A lone phenylalanine stood among the charged and polar side chains of a helical patch on the target, the pyridoxal phosphate homeostasis protein from Halanaerobiales. The binder was a nanobody, numbered here sequentially along its chain. All structures and binding effects below were predicted by a model, not measured in experiments.

Target sequence: MHLLESDLKSRLFHIEERIKKAATKVKRDPGEIVLLAVSKNQPIEKIDFFYRKGLQYFGENRVQELREKYRQRPDIGWHFIGHLQRNKVKYLLRMDNCVLIHSLDSWSLAEEINRRAARHNRVMPVLLEVNVAGERNKQGIRVEEVEDFLAEARNLNNMEIRGLMTMAPYVETPEEVRPVFNKLAAIRKEMKEKGFNLRELSMGMSNDFEVAIEEGATIVRIGTSLFGLREVEEIQREV

Starting nanobody: EVQLVESGGGLVQAGGSLRLSCVASGITISGNIMAWYRQPPGNERDWVATIGIIGTNYADSVKGRFTVSRDNAKNTLYLQMNSLEPEDTATYYCWDVSNDIWGQGTLVTVSS

Modelled complex:
């Protein structure tokens, strides 16, 4: 339908321009920032549209939904960005085109990812999820645990921690979460100075990605601003 | 204080041309992402064109006929509309995408 495609085309162009504007404001190369299209609950037709427009990376929150989608587009690099239960790791490791897991949040999960990746003769790239905001009952390891986690992960030969991820709390004014993004960037800088190879910062979503870019984000996770409004997608992660 | 004011709408015969203007006050539009939208009678607001920092883009229905541009010295956004068709009849709005500010709209009526 012409009106739907026109809407999606405008949304993509506006987001790309907003990314470029935010990066330019802080003298960053816009090309260093990956737009991750969060496709949870989106029909394959919208995914196809954006793929044809050049988007290469799509993110999914639920293992079962990704299982239904990944074969249809084998040339898409899929990211898993939702909470990952240990018993579902095996499904992700069977997917050749699952290229990054953002949500590593415990040592037992790291061991399961490593074990399953070894069975498939792979090295699975992951991001370490850090609970920077300090919210109770939220995902991510504590800030003070990051260095020890990275040090121990060097003993895991089939998993590679490539960076950090955080989920900022929802706020009405995006500037309010700048300290969260700043803190994650500072943690990455400190760990890099200690010899850890942390290239990525996955932070920033539809409401706050410009602020995240200003603070050093390399991956922004965009759902609603790209695909249109879905209340559940913006408010909650799958538990 | 920040305002976008569209002008240049009116009645025009099919095949004709109009140029719409959107004058900004209280904000400088250079370096902003600026867009034109239109709302046909009884319908939803549809994207027409965007001019950003590095480029322009257009809805397929207007590509080749409409041109978005701006004059930074006059703080004004333009939409040049050529080869107008009755289906172009709508209220046209400018939108500062960067600051999420809309104008009041200007009516374009294209008669056959």
């Amino acid at each position: 339908m012409h009106l739907l495609e026109s809407d999606l085309k405008s949304r993509l162009f506006h987001i790309e321009e907003r990314i470029k504007k935010a990066a330019t404001k802080v003298k960053r190369d816009p090309g260093e920032i990956v737009l991750l299209a969060v496709s949870k609950n989106q029909p394959i037709e919208k995914i196809d549209f954006f793929y044809r427009k050049g988007l290469q990376y799509f993110g999914e929150n639920r293992v079962q939904e990704l299982r239904e989608k990944y074969r249809q587009r084998p040339d898409i690099g899929w990211h898993f960005i939702g909470h990952l239960q240990r018993n579902k790791v095996k499904y992700l490791l069977r997917m050749d085109n699952c290229v990054l897991i953002h949500s590593l949040d415990s040592w037992s999960l790291a061991e399961e990812i490593n074990r399953r990746a070894a069975r498939h003769n792979r090295v699975m790239p992951v991001l370490l999820e850090v609970n920077v905001a300090g919210e109770r009952n939220k995902q991510g390891i504590r800030v003070e645990e990051v260095e020890d986690f990275l040090a121990e992960a060097r003993n895991l030969n089939n998993m590679e921690i490539r960076g950090l991820m955080t989920m900022a709390p929802y706020v009405e004014t995006p500037e309010e979460v700048r300290p969260v993004f700043n803190k994650l960037a500072a943690i990455r800088k400190e760990m890099k100075e200690k010899g850890f190879n942390l290239r990525e910062l996955s932070m920033g979503m539809s409401n706050d990605f410009e602020v995240a870019i200003e603070e050093g984000a390399t991956i922004v996770r965009i759902g609603t601003s790209l695909f249109g409004l879905r209340e559940v997608e913006e408010i909650q992660r799958e538990v | 204080e920040v305002q976008l004011v569209e002008s240049g709408g009116g009645l025009v015969q099919a095949g004709g041309s109009l140029r719409l203007s959107c004058v900004a006050s209280g904000i400088t539009i250079s370096g902003n992402i600026m867009a034109w939208y239109r709302q046909p009678p009884g319908n939803e607001r549809d994207w027409v064109a965007t001019i950003g920092i590095i480029g322009t883009n257009y809805a397929d229905s207007v590509k080749g006929r409409f041109t978005v541009s701006r004059d930074n010295a006059k703080n004004t956004l333009y939409l040049q509309m050529n080869s107008l068709e009755p289906e172009d009849t709508a209220t046209y709005y400018c939108w500062d995408v960067s600051n999420d500010i809309w104008g009041q709209g200007t009516l374009v009526t294209v008669s056959s």

That phenylalanine, target F13, lay against binder T50 and N57 in CDR2. To one side, target K9 formed a salt bridge with framework D60. To the other, target E17, R18, K20 and K21 faced CDR1 and CDR2. Each mutant was compared with the parent, the best design up to that point, and every swap was in the binder.

## Mutant 1: I53Y

Predicted affinity fell sharply with I53Y. The isoleucine had rested against target K21 while its backbone hydrogen-bonded to E17. With tyrosine, no reliable complex was modelled, so the larger ring may have fitted poorly in this version of the loop.

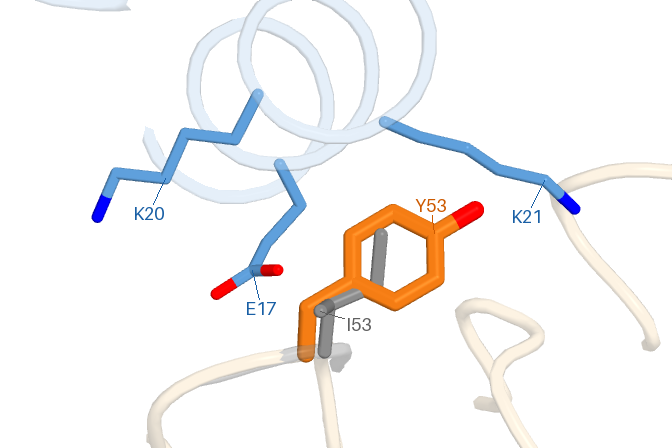
I53Y overlaid on the parent's pose near target E17, K20 and K21, with the old side chain gray, the new one orange and target residues blue. These views use one predicted model apiece and draw its polar contacts as dashes; the discussion ignores those that don't recur across predictions.

## Mutant 2: T50S, G55T, Y58W

Together, T50S, G55T and Y58W scored below the parent. T50 had touched target F13 and hydrogen-bonded to H14, G55 had grazed F13 and E17, and Y58's backbone had bonded to K9. Serine lacks threonine's methyl group, and the other swaps added bulk, but the mutant's placement was too uncertain to single out a cause.

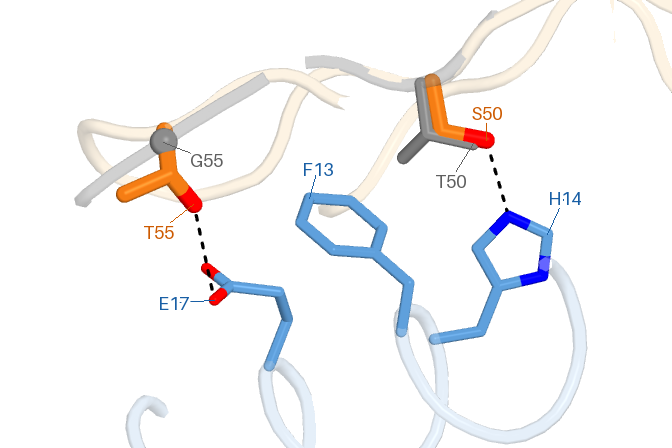
T50S and G55T beside target F13, H14 and E17.

## Mutant 3: I33V, N57D

With I33V and N57D, computed binding went down steeply. I33 in CDR1 had leaned on target E17 and R18, and N57 on F13. One swap shortened a hydrophobic side chain and the other added a charge; no dependable arrangement emerged to separate their effects.

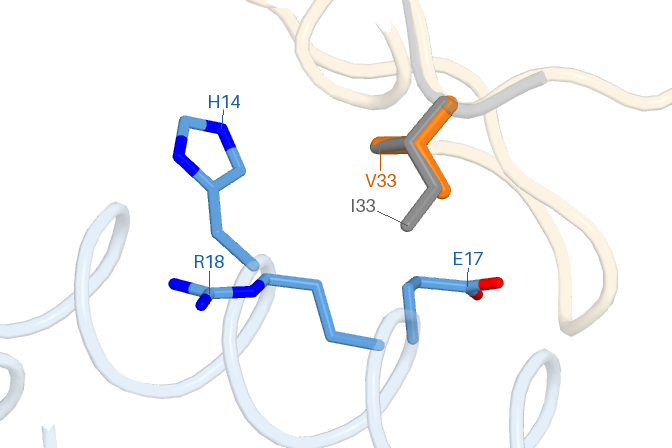
I33V on the parent's pose, with target H14, E17 and R18.

## Mutant 4: I53Y, I54F, N57D

Combining I53Y, I54F and N57D increased predicted affinity greatly, and this mutant became the parent. Y53 kept the backbone bond to target E17 and lay across E17, R18 and K21. Where I54 had reached only K20, F54 also covered E17 and K21 and made its own backbone bond to E17. D57 stayed against F13 and added a salt bridge to K9. Framework D46 and W47 reached target L3 and S6, while binder G31 and N32 lost their hydrogen bonds to K21.

Aromatic rings can pack well against the hydrocarbon stems of long charged side chains, which may explain part of the gain. Since I53Y had hurt alone, context evidently mattered, and no single swap could take the credit.

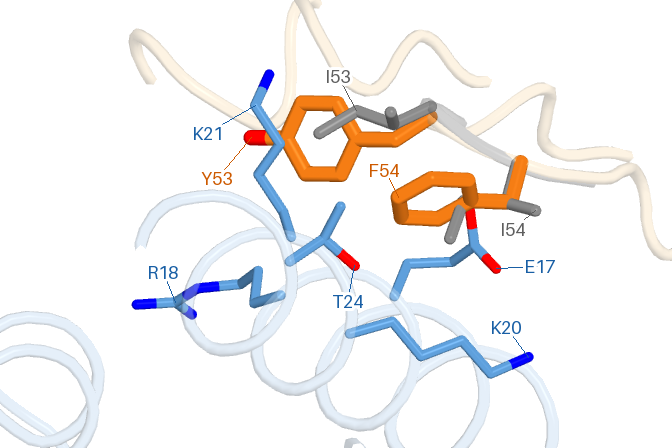
I53Y and I54F in the new pose, old binder overlaid, with target E17, R18, K20, K21 and T24.

## Mutant 5: G52K, F54M, T56S

The mutant carrying G52K, F54M and T56S scored far below the parent. G52 and T56 had only brushed the target near F13, whereas F54 had spanned E17, K20 and K21. No trustworthy complex was found; losing the ring or crowding the glycine's position could each have contributed.

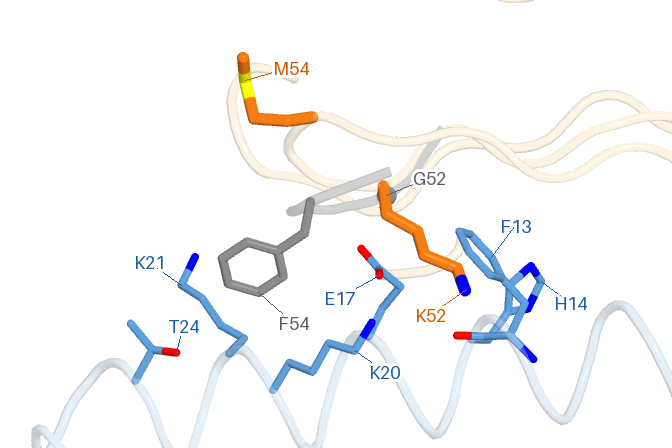
F54M and G52K on the parent's pose, with target F13, E17, K20 and K21.

## Mutant 6: I33V

On its own, I33V decreased predicted affinity markedly. I33 had sat against target H14 and R18, and with valine the binder found no settled position. The missing carbon probably mattered for packing, and may also have accounted for mutant 3.

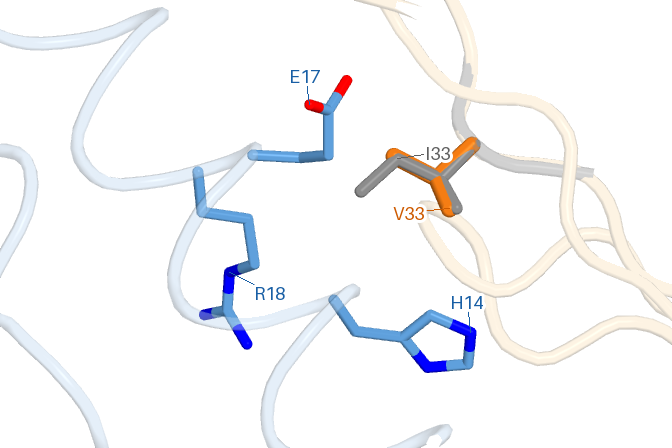
I33V on the parent's pose, facing target H14, E17 and R18.

## Mutant 7: Y53W

Y53W sent computed binding far down. Tyrosine had lain along target E17, R18 and K21, but tryptophan yielded no credible complex. Its double ring was perhaps too large for the space.

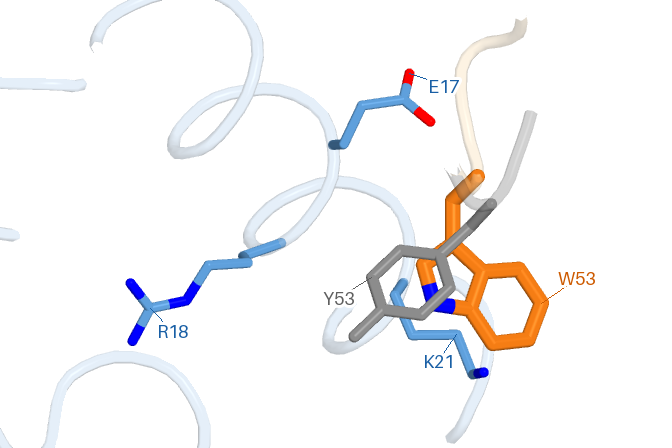
Y53W on the parent's pose, near target E17, R18 and K21.

## Mutant 8: N99E

Predicted affinity rose with N99E, which was carried forward. Neither residue at this CDR3 position touched the target consistently, so the contacts did not explain the gain.

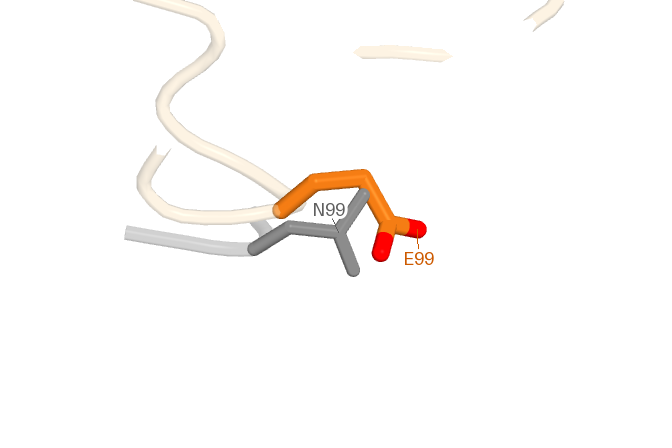
N99E, with no target residue close enough to draw.

## Mutant 9: G52H

G52H scored well below the parent. Glycine had skimmed target F13 and E17, and histidine left the docking unresolved. The loop may have needed glycine's small size or its unusual backbone freedom.

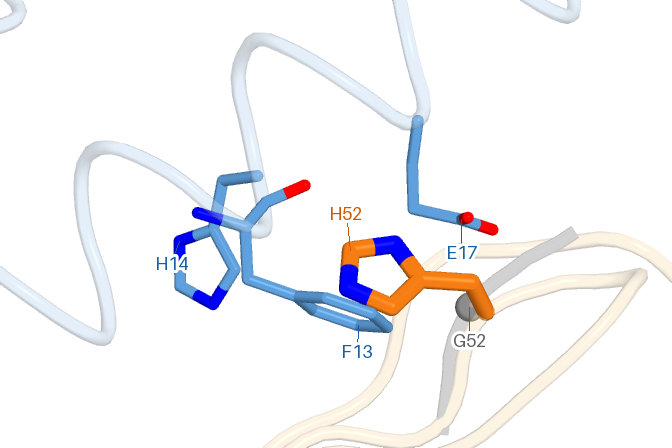
G52H on the parent's pose, beside target F13, H14 and E17.

## Mutant 10: I33T, Y53H, G55K

After I33T, Y53H and G55K, predicted affinity fell a long way. I33 and Y53 had both met target R18, and G55 had lain close to F13 and E17. The swaps added polarity and replaced another glycine, but without a reliable structure their shares stayed unknown.

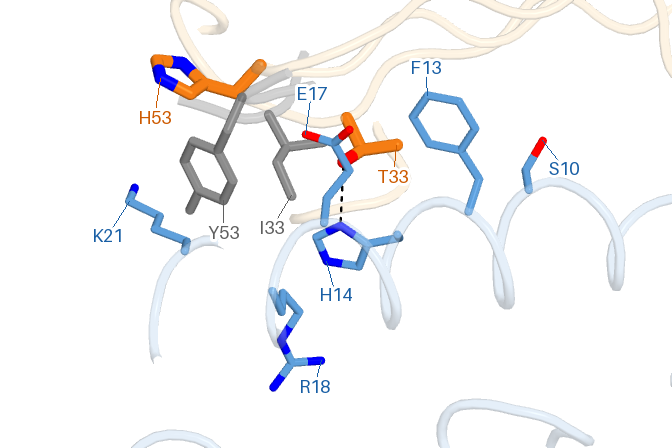
I33T and Y53H near target H14, E17, R18 and K21.

## Mutant 11: A59I

A59I left computed binding about level, and the parent was retained. Isoleucine pressed against target S6, which alanine had scarcely reached, and binder D46 gained a hydrogen bond to that serine. Extra contact at this edge apparently counted for little.

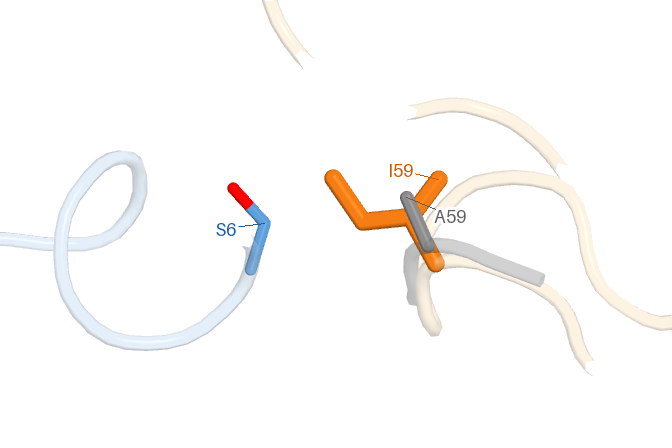
A59I next to target S6.

## Mutant 12: T56W

Predicted affinity decreased sharply with T56W. Threonine had made only glancing contact with target F13. Tryptophan might have offered aromatic packing, but no convincing complex formed, suggesting that its bulk disturbed the loop or the fit.

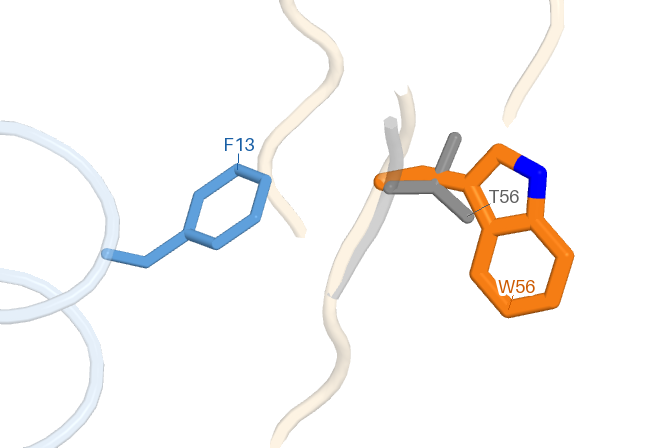
T56W on the parent's pose, near target F13.

## Mutant 13: I33P, Y53K, D57Q

Computed binding went far down with I33P, Y53K and D57Q. The old residues had engaged target K9, F13, E17, R18 and K21. The mutant docked differently, with P33 against target Q56 and Y57, K53 against target V34 and Y57, and Q57 against target V99. Losing the K9 salt bridge and adding a lysine near basic residues may have disfavored the original site.

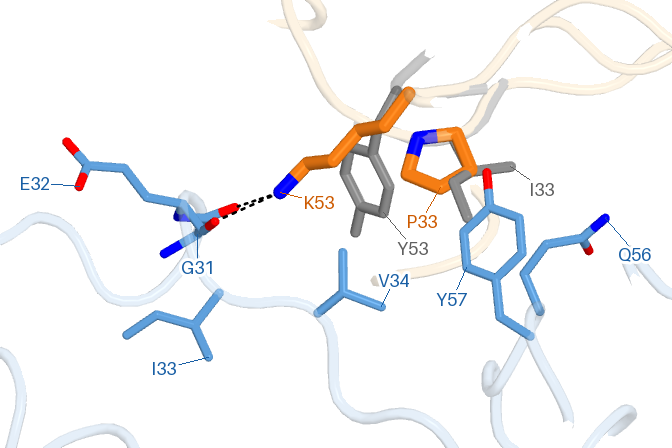
Y53K and I33P in the new pose, old binder overlaid, with target V34, Q56 and Y57.

## Mutant 14: Y53P, W95L

The pair Y53P and W95L scored above the parent and replaced it. Proline gave up tyrosine's packing and backbone bond, only grazing target E17 and K21. In CDR3, L95 lost tryptophan's faint contact with H14. Meanwhile binder I33 regained E17 and F54 extended to T24. Proline may have stiffened the loop in a useful shape, although neither swap was tested alone.

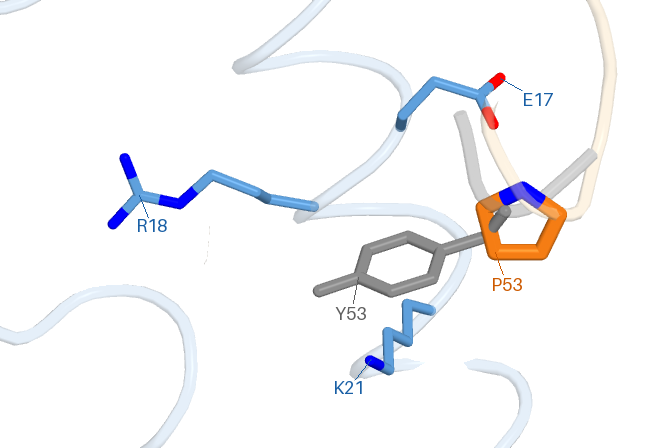
Y53P beside target E17, R18 and K21.

## Mutant 15: I33L, G52N, G55A

I33L, G52N and G55A together brought a large fall in predicted affinity. I33 had rested on target E17 and R18, and both glycines had lain near E17. The binder could not be placed reliably, perhaps because leucine branches differently or because the glycine positions lacked room.

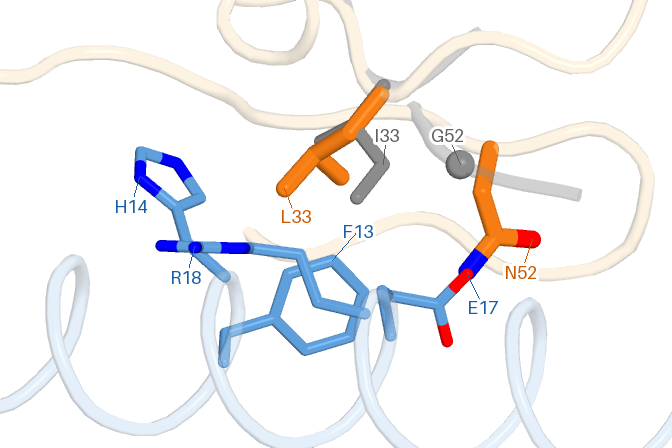
I33L and G52N on the parent's pose, with target F13, H14, E17 and R18.

## Mutant 16: G31P, N32L, S98T

With G31P, N32L and S98T, predicted affinity decreased greatly. P31 preserved the backbone hydrogen bond to target K21, but L32 lost asparagine's bond to it. In CDR3, the light contact at position 98 shifted from K21 to R18. Removing a polar partner of the lysine was a plausible cause, though not an isolated one.

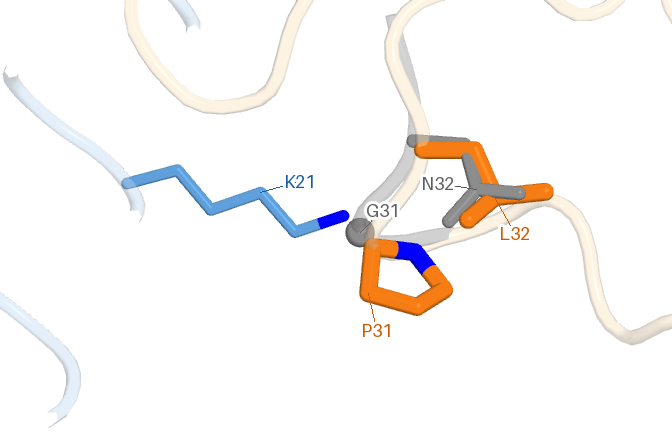
G31P and N32L next to target K21.

## What the predictions favored

The best design was mutant 14, which carried I53P, I54F, N57D, W95L and N99E relative to the start. It scored far above the starting nanobody, with a confidently modelled interface.

Final nanobody: EVQLVESGGGLVQAGGSLRLSCVASGITISGNIMAWYRQPPGNERDWVATIGPFGTDYADSVKGRFTVSRDNAKNTLYLQMNSLEPEDTATYYCLDVSEDIWGQGTLVTVSS

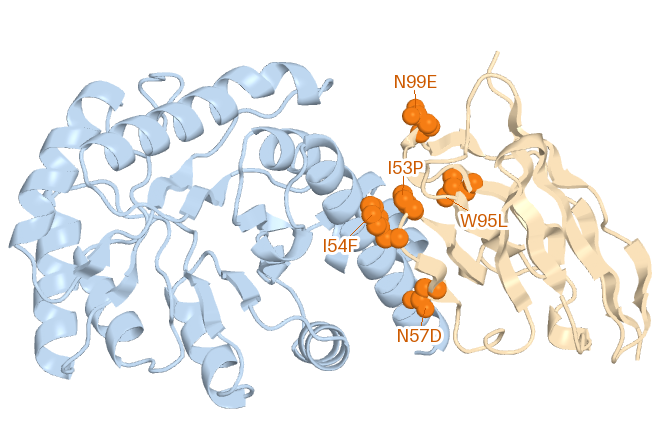
The final complex, with the target pale blue, the binder pale orange and side chains that differ from the start as orange spheres.

The predictions favored a binder that combined charge pairing, packing and hydrogen bonds along this helical face. Target K9 was met by acidic D57 and D60 and the Y58 backbone, with W47 packed alongside. Binder T50 and V97 lay against target H14, and T50 and D57 against F13. Farther along, isoleucine at binder position 33 covered target E17 and R18, aromatic F54 stretched from E17 to T24, and polar N32 and the G31 backbone held K21.

Position 53 depended on its surroundings and did best as proline, alongside L95. Glutamate at 99 was favored without an evident contact. The changes to avoid were shortening I33 and adding bulk at 52 or 56, or tryptophan at 53. Replacing G55, F54 or N32 also looked unfavorable, though only in combination with other swaps.